The site on cytochrome b5 poses a problem of mixed chemistry. It is a cleft lined with leucines and phenylalanines and rimmed by acidic side chains, histidines and exposed backbone. A binder has to offer nonpolar surface to the lining while giving hydrogen-bond partners to the polar groups it covers.

The target sequence is: MAEQSDKEVKYYTLEEIQKHNHSKSTWLILHHKVYDLTKFLEEHPGGEEVLREQAGGDATENFEDVGHSTDARELSKTYIIGEVHPDDRAKLNKPSES

The starting antibody Fv is: VH: QVQLQESGPGLVKPSETLSLTCTVSGGSVSNKYIKWGWIRQPPGKGLEWIGSILYDISITYNPSLKSRVTISVDTSKNQFSLKMNSMTAADTAVYYCARSEVFFEWSYLFFLLRLFDYWGQGTLVTVSS VL: QSALTQPPSVSGAPGQRVAISCTGSSANTKKKIFFHWYQQLPRTAPKLLIYGNDKRPSGVPDRFSGSQSGTSASLVITGLQPEDEADYFCQSDDQSQDMIVFGTGTKVTVL

Computed backbone of the complex, before any changes:
């Protein structure tokens, strides 16, 4: 059991996730997990334009095209808000490693 | 203004344990966007990374030193520390503590550039009987 | 033990251009590698000079520039000044690994 001791997994549909593609609400999918990056972008301005094409969608392939340090992977977990709904997972390209 | 100050013994006997502390002022050791590291430099030689801590997120060590190194944080004193066991003459060096503010490379989403933007003045540790 | 190879020394007259190479021995070139550079003046701690291959922190003069090609990096100093006499170290930042590796160091001498 991790730090979020009393939490159930919250599921989001692709339709809902796709709405979060603007400066007031920016979400991404990595490995079927949903990341809320809104506050992150407020704290780190200058990257929003680059992320525009991926906002509201699955960025797993782009994320895994490069390596990431242990620090980066652990820090990214602090932005997870839930998972992609099981009914919608088949619509995504699944990475060969998770 | 962030300042880093190393403290600890200047002389350590062979086989004994080195303990160094870095006192941070003008910033917080518990900031999740700030990494704290230890780097050493033998006299007249190059730099060797020992390890780094991103508080409450991760600790990473140089694999060649990992078996004898521990880095820790004391949030109440705003300090982070290095413990290195089994010291030998080859460990004689200037030891630096250093800070890295997390720098993201936006082209690659969540990229954490691992650089050191502020350094302490360094403390010489000699390993000798 | 791991180190990036740099020339032991380079020299130039004031106003000249010098370049310092930083070469990895072998690397997984499929993943992105960044390089950072540090200046160490005599009897002082290192100071960050270039990060992310080509970015300068505030306060670093624009006569310092960096570049990267594959597993190698280059630091260029134009308009060489007497105060640039120092040791210069590269650092690789291979995002696929946790290891941080510094170069062997280059002494710049101003003639």
């Amino acid at each position: 059991m991790a730090e979020q001791s009393d939490k159930e997994v919250k599921y989001y549909t692709l339709e809902e996730i796709q709405k979060h593609n603007h400066s007031k609400s920016t979400w991404l999918i990595l490995h079927h997990k949903v990341y809320d990056l809104t506050k992150f972008l407020e704290e780190h301005p200058g990257g929003e334009e680059v992320l525009r094409e991926q906002a509201g969608g699955d960025a797993t392939e782009n994320f895994e095209d490069v390596g990431h340090s242990t620090d980066a992977r652990e820090l990214s977990k602090t932005y997870i808000i839930g998972e992609v709904h099981p009914d919608d997972r088949a619509k995504l390209n699944k990475p060969s490693e998770s | 203004q962030v300042q880093l100050q190393e403290s600890g013994p200047g002389l350590v006997k062979p086989s004994e344990t080195l303990s160094l502390t870095c006192t941070v002022s003008g910033g917080s050791v518990s900031n999740k966007y700030i990494k704290w590291g230890w780097i050493r430099q033998p006299p007249g030689k190059g730099l060797e990374w020992i390890g780094s801590i991103l508080y409450d997120i991760s600790i990473t060590y140089n694999p060649s030193l990992k078996s004898r190194v521990t880095i820790s944080v004391d949030t109440s004193k705003n300090q982070f520390s290095l413990k290195m066991n089994s010291m030998t003459a080859a460990d004689t060096a200037v030891y630096y503590c250093a800070r890295s503010e997390v720098f993201f490379e936006w082209s690659y989403l969540f990229f954490l550039l691992r650089l050191f933007d502020y350094w302490g003045q360094g403390t010489l540790v000699t390993v000798s009987s | 033990q791991s180190a990036l190879t740099q020339p032991p020394s380079v020299s130039g007259a004031p106003g000249q251009r010098v370049a310092i190479s930083c070469t990895g021995s072998s690397a997984n070139t499929k993943k992105k590698i960044f390089f950072h550079w540090y200046q160490q003046l005599p009897r002082t701690a290192p100071k960050l000079l270039i990060y992310g291959n080509d970015k300068r922190p505030s306060g670093v003069p624009d006569r310092f520039s960096g570049s990267q090609s594959g597993t190698s990096a280059s630091l260029v100093i134009t308009g060489l000044q007497p105060e640039d006499e120092a040791d210069y170290f590269c650092q690789s930042d291979d995002q696929s690994q946790d290891m941080i590796v510094f170069g062997t160091g280059t002494k710049v001498t101003v003639l």

All structures and binding outcomes here come from a predictive model, and none is measured. Numbering runs sequentially along each chain. Binder residues are marked VH or VL, and unmarked residues are the target's.

The starting design reaches into the cleft with CDR-H3, while neighbouring loops meet the rim. Each variant is compared with the incumbent, the best design so far. One that comes out ahead becomes the incumbent with all its edits; otherwise its edits are dropped.

## Variant 1: two phenylalanines

VH F104->G with VH F110->R brings a large predicted loss. In the incumbent, VH F104 rests against F40, H44 and L75, and VH F110 reaches L30, L37, F63, S76 and Y79. The model cannot place the variant reliably, so its new contacts are unknown. Glycine removes a ring and arginine brings charge toward a greasy pocket, and either could be costly.

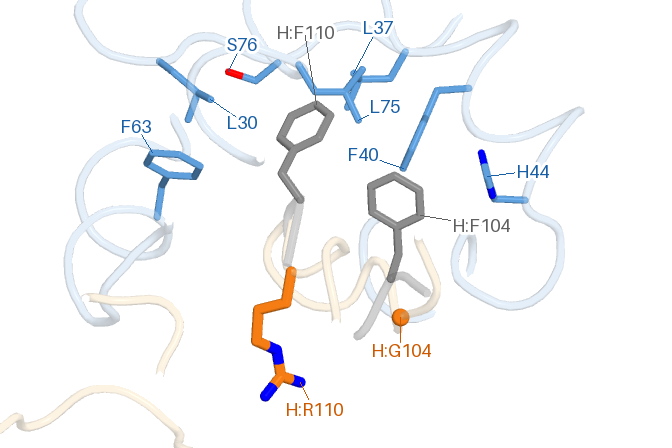
VH F110->R and VH F104->G are laid onto the earlier pose near F40, H44, F63 and L75, with old side chains gray, new ones orange and target residues blue. Dashes in these pictures mark polar contacts in a single prediction; only those that persist from model to model count as bonds in the text.

## Variant 2: CDR-H2 and CDR-L1

With VH S58->G, VH T60->K and VL K31->T, the design is less likely to bind, by the model. VH S58 hydrogen-bonds to D71, and VH T60 grazes T70 and D71. VL K31 bonds to the E64 backbone and lies along V66 and G67. No dependable pose emerges, but glycine cannot replace the serine hydroxyl, and threonine lacks lysine's reach.

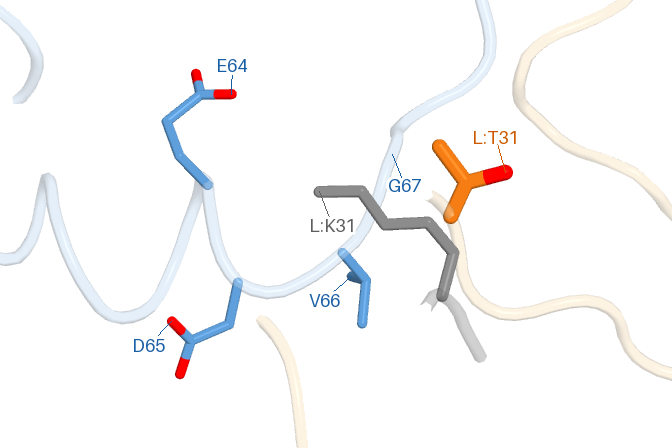
VL K31->T is shown beside E64, D65, V66 and G67.

## Variant 3: VH 54 and 104

The pair VH L54->S and VH F104->H comes out far behind in the prediction. VH L54 only brushes D71, which makes VH 104 the likelier cause, although the edits are not separated and the pose is uncertain. Histidine keeps a ring but is smaller and more polar, probably a poor match for F40 and L75.

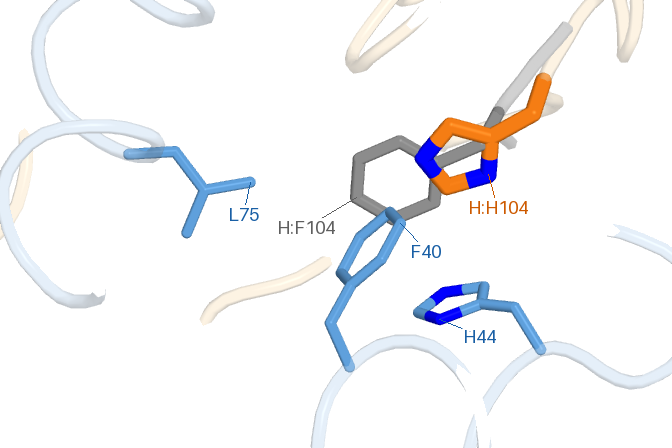
VH F104->H is shown with F40, H44 and L75.

## Variant 4: VH 32 and VL 96

Combining VH K32->L and VL S96->A is expected to reduce affinity. Both original residues are peripheral: VH K32 skims L75, T78 and Y79, and VL S96 skims G67 and H68. The variant has no trustworthy pose, and such faint contacts do not explain the result.

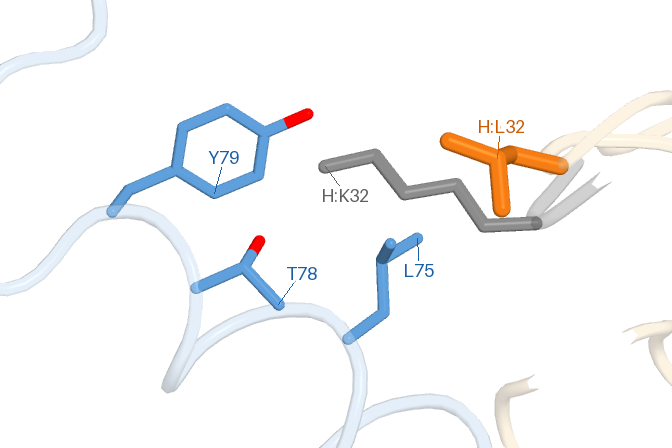
VH K32->L is drawn near L75, T78 and Y79.

## Variant 5: VH 32, VH 109 and VL 96

For VH K32->R, VH L109->S and VL S96->G, the predicted effect is negative. Of the three, only VH L109 has substantial contacts, with L28, L51 and F63. The model settles on no arrangement for this variant. A small hydroxyl side chain would plausibly leave that nonpolar patch underfilled, though the other edits may contribute.

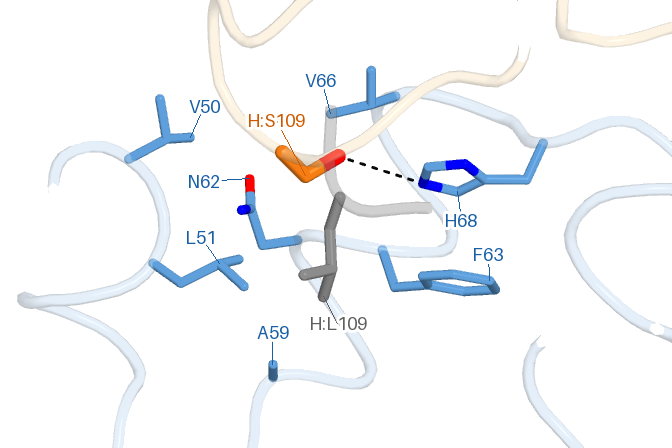
VH L109->S appears among V50, L51, A59, N62 and F63.

## Variant 6: CDR-H3 and CDR-L3

VH F104->L, VH F110->R and VL D98->Y together make the design much less likely to bind, by the model. Leucine keeps VH 104 nonpolar, but arginine again replaces a ring in the cleft. VL D98 hydrogen-bonds to both side chain and backbone of T70, which tyrosine is unlikely to reproduce. With the pose unresolved, the blame cannot be divided.

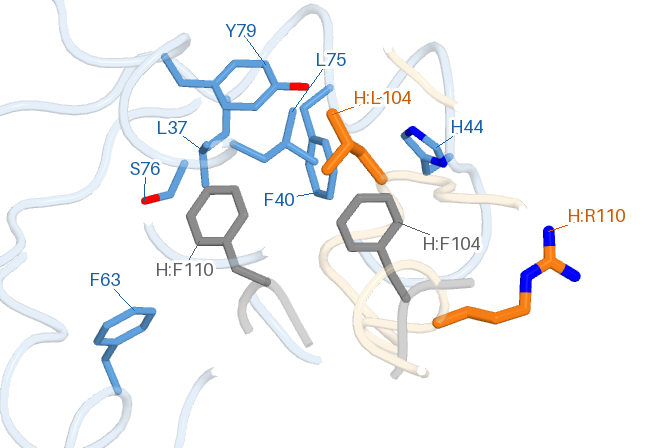
VH F110->R and VH F104->L are overlaid on the earlier pose, with L37, F40, H44, F63 and L75.

## Variant 7: VH 110 and 111

The edits VH F110->Q and VH F111->W give a predicted loss, and no reliable pose. Glutamine is uncharged, but its amide still needs hydrogen-bond partners, which L30, L37 and F63 cannot offer through their side chains. VH F111 lies against V66 and H68, where tryptophan may be too bulky.

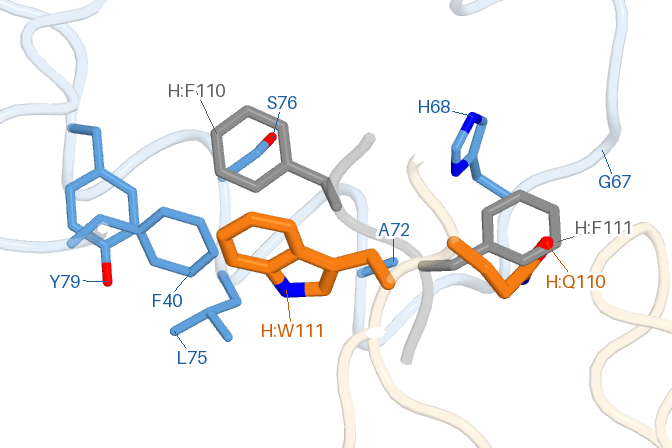
VH F110->Q and VH F111->W are overlaid on the earlier pose, near F40, H68, A72 and L75.

## Variant 8: VH 35 and VL 31

VH K35->Y with VL K31->Y is expected to enhance affinity, and this variant becomes the incumbent. VH Y35 replaces a salt bridge to D71 with a hydrogen bond, while VH R114 takes up a salt bridge to the same aspartate. VL Y31 gives up the bond to the E64 backbone but lies across D65, V66 and G67.

Elsewhere, VL Q95 loses its backbone bonds to H68 and S69, and VH L112 leaves L75. A plausible reading is that the rings add contact surface while D71 keeps a charged partner, but neither edit is tested alone.

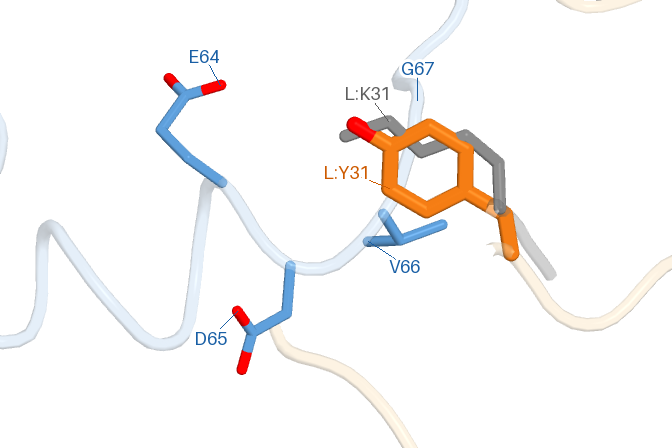
VL K31->Y is shown against E64, D65, V66 and G67.

## Variant 9: VH 33, 102 and 114

The combination of VH Y33->R, VH V102->A and VH R114->Y falls far behind in the prediction. In the incumbent, VH Y33 hydrogen-bonds to E43 and Y79, VH V102 grazes H44, and VH R114 pairs with D71. The new pose is uncertain, but tyrosine cannot keep that salt bridge, and arginine may not reproduce the bonds of VH Y33.

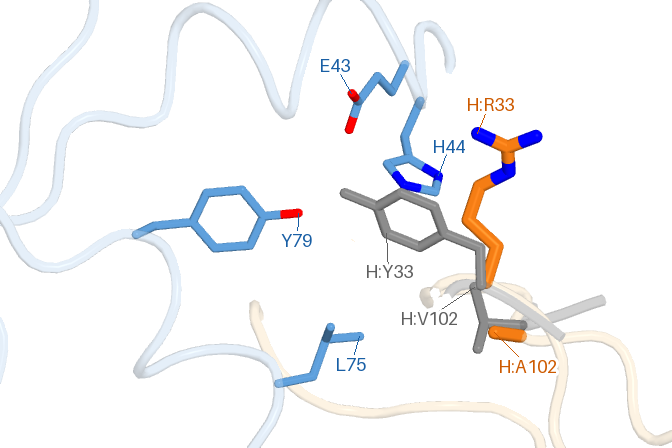
VH Y33->R and VH V102->A are laid onto the earlier pose beside E43, H44, L75 and Y79.

## Variant 10: VH 112 and VL 98

VH L112->H and VL D98->N produce a large predicted loss, leaving the model unsure of the complex. VH L112 sits against D71 and A72, where a polar ring may fit poorly. Asparagine has aspartate's shape but trades an acceptor oxygen for a donor group, which could disturb the bonds to T70.

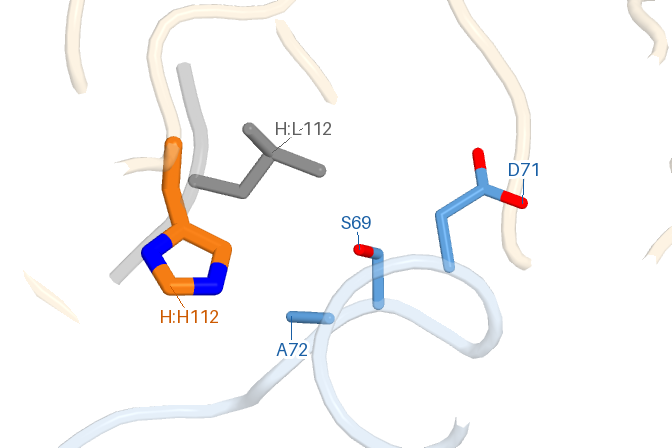
VH L112->H is placed on the earlier pose near S69, D71 and A72.

## Variant 11: VH 110 and 114

Pairing VH F110->Q with VH R114->E is expected to reduce affinity sharply. No credible pose results, but each edit has an apparent liability. Glutamine replaces a ring surrounded by L30, L37, F40 and F63, and glutamate would turn the attraction to D71 into repulsion.

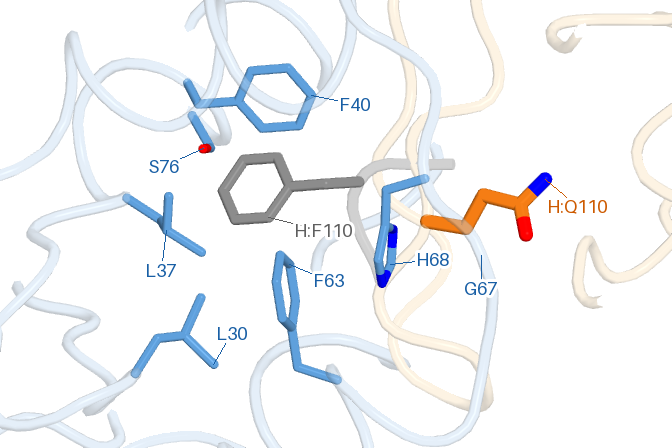
VH F110->Q is shown with L30, L37, F40 and F63.

## Variant 12: VH 109 and VL 31

For VH L109->D with VL Y31->A, the predicted effect is strongly negative. The leucine's close fit with L28, L51 and F63 gives way to glancing aspartate contacts around L51, F63 and their neighbours. VL A31 only brushes V66, where the ring spanned D65 to G67. VH F110 also loses F63 and S76, though it gains L51. Lost surface and a charge in nonpolar surroundings probably both matter.

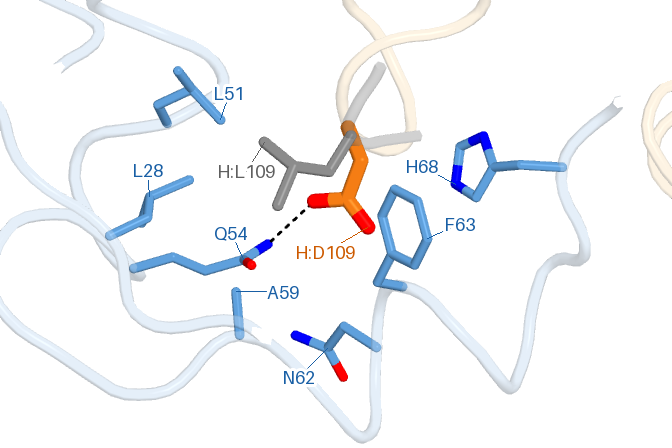
VH L109->D is drawn among L28, L51, Q54, N62 and F63.

## Variant 13: VH 58 and 111

With VH S58->R and VH F111->Q, binding is far less likely, by the model, and the pose is undetermined. Arginine might seem suited to D71 and E74, but serine already bonds to D71 at short range, and a long side chain may not fit. Glutamine also removes the ring that covers V66 and H68.

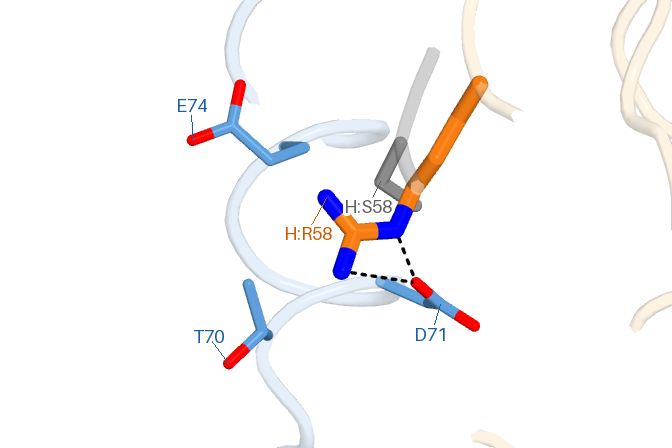
VH S58->R is shown near T70, D71 and E74.

## Variant 14: VH 102, VH 111 and VL 31

VH V102->L, VH F111->Y and VL Y31->F bring a large predicted gain, and all three pass into the new incumbent. The longer VH L102 now rests against H44, which valine only grazed. VH Y111 keeps V66 and H68, and VL F31 keeps D65, V66 and G67, suggesting that the ring matters more than the hydroxyl at VL 31.

VH T60 also gains a hydrogen bond to D71, while VH L109 loses L28, VH F110 loses Y79 and VH L112 loses D71. The contacts at H44 and D71 may explain part of the gain, but no single edit can be credited.

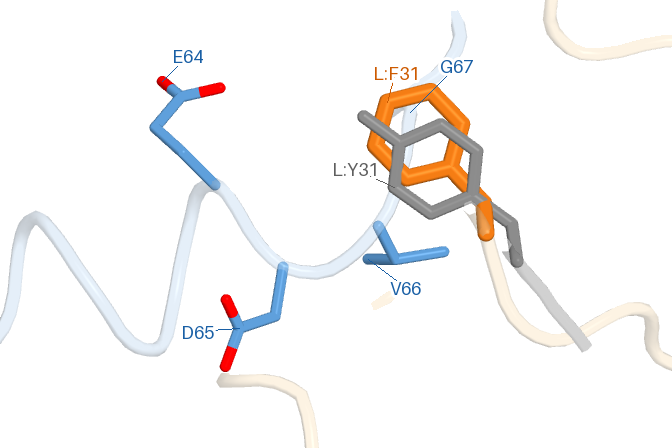
VL Y31->F is shown alongside E64, D65, V66 and G67.

## Variant 15: VH 106 and 110

The variant carrying VH W106->Y and VH F110->V comes out ahead in the prediction and becomes the incumbent. VH Y106 retains F40, G46, G47 and V50, gives up L41 and L51, and adds a hydrogen bond to the H44 backbone. VH V110 keeps F40 and F63 but no longer reaches L37 or S76. Nearby, VH L112 regains D71 and VH Y111 leaves H68.

Both side chains shrink, so filling the cleft more fully is not the only route to a predicted gain. Unlike arginine and glutamine, valine keeps VH 110 nonpolar, which may be why it is tolerated.

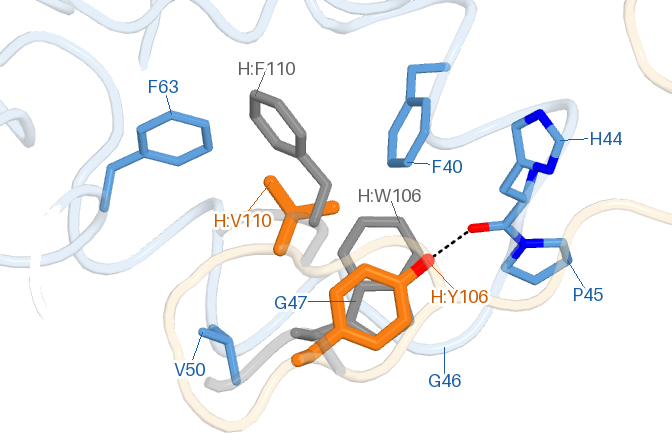
VH W106->Y and VH F110->V are shown with F40, H44, G46, G47, V50 and F63.

## Variant 16: VH 107 and 109

VH S107->N with VH L109->I is expected to reduce affinity greatly. VH S107 has no persistent target contact, and asparagine merely skims V50. Isoleucine keeps Q54 and F63 and picks up N62, but loses L51 and A59, while VH V110 loses F63. Branching closer to the backbone may spoil the fit despite similar hydrophobicity, although the asparagine could also be responsible.

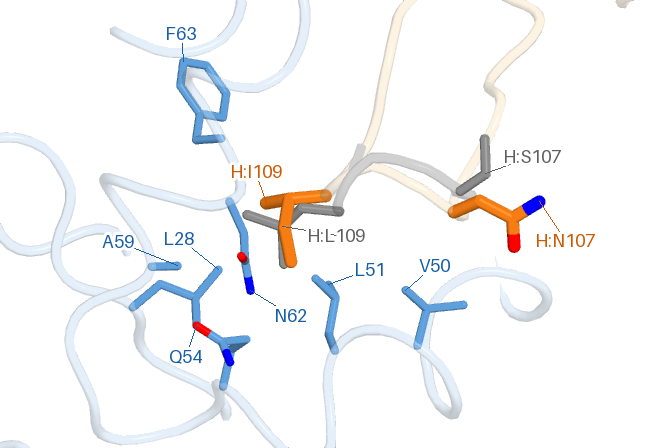
VH L109->I and VH S107->N appear near V50, L51, Q54, A59, N62 and F63.

## Variant 17: VH 111 and 112

The predicted effect of VH Y111->R and VH L112->Q is a large loss. In the incumbent, VH Y111 covers V66 and VH L112 meets D71 and A72. The model offers no firm pose, but more polar side chains probably cover the valine and alanine less well, despite the acidic rim nearby.

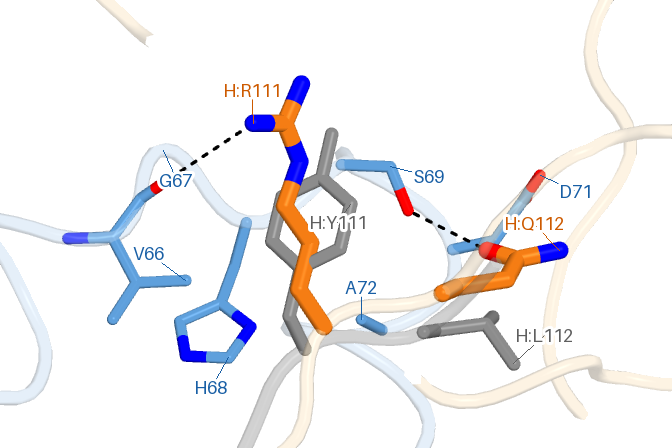
VH L112->Q and VH Y111->R are drawn beside V66, H68, S69, D71 and A72.

## Variant 18: VH 35 and 104

VH Y35->H and VH F104->W leave the design well behind in the prediction, with an uncertain pose. The shorter histidine may not reach D71 as tyrosine does, and tryptophan may crowd the space among F40, H44 and L75. Every replacement of VH F104 accompanies a large predicted loss, though always alongside other edits.

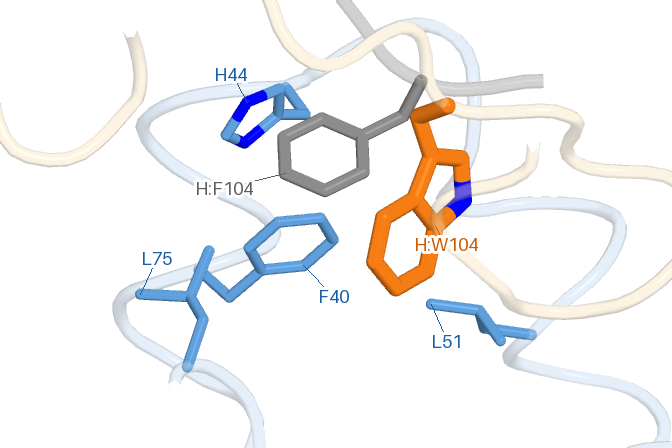
VH F104->W is shown among F40, H44, L51 and L75.

## What this target wants

The best design is variant 15, which has a confidently modelled interface and is predicted to be far more likely to bind than the start. It carries VH K35->Y, V102->L, W106->Y, F110->V and F111->Y, plus VL K31->F by way of tyrosine.

Its sequence is: VH: QVQLQESGPGLVKPSETLSLTCTVSGGSVSNKYIYWGWIRQPPGKGLEWIGSILYDISITYNPSLKSRVTISVDTSKNQFSLKMNSMTAADTAVYYCARSELFFEYSYLVYLLRLFDYWGQGTLVTVSS VL: QSALTQPPSVSGAPGQRVAISCTGSSANTKFKIFFHWYQQLPRTAPKLLIYGNDKRPSGVPDRFSGSQSGTSASLVITGLQPEDEADYFCQSDDQSQDMIVFGTGTKVTVL

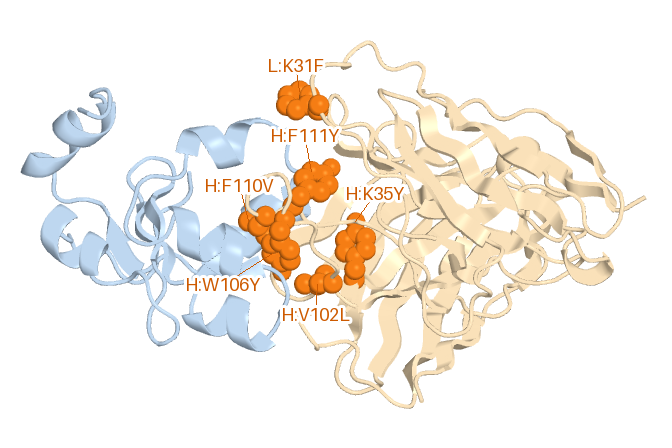
The final complex shows the target in pale blue, the binder in pale orange and the side chains that differ from the start as orange spheres.

In the cleft, the predictions favor nonpolar side chains of the right shape: phenylalanine at VH 104 against F40, H44 and L75, leucine at VH 109 against L51 and F63, and a hydrophobe at VH 110, where valine suffices. Leucines suit VH 102 beside H44 and VH 112 beside A72, and tyrosine at VH 106 adds a bond to the H44 backbone.

On the rim, they favor rings at VL 31 and VH 111 over V66. D71 is the polar hub, taking hydrogen bonds from VH Y35, VH S58 and VH T60 and a salt bridge from VH R114. VH Y33 bonds to E43, and VL D98 to T70.

Because every variant combines edits, these preferences remain inferences. The predictions argue against charged or polar replacements at VH 109, 110 and 112, against resizing VH 104, against small side chains at VL 31, and against leaving D71 without its salt bridge and hydroxyl partners.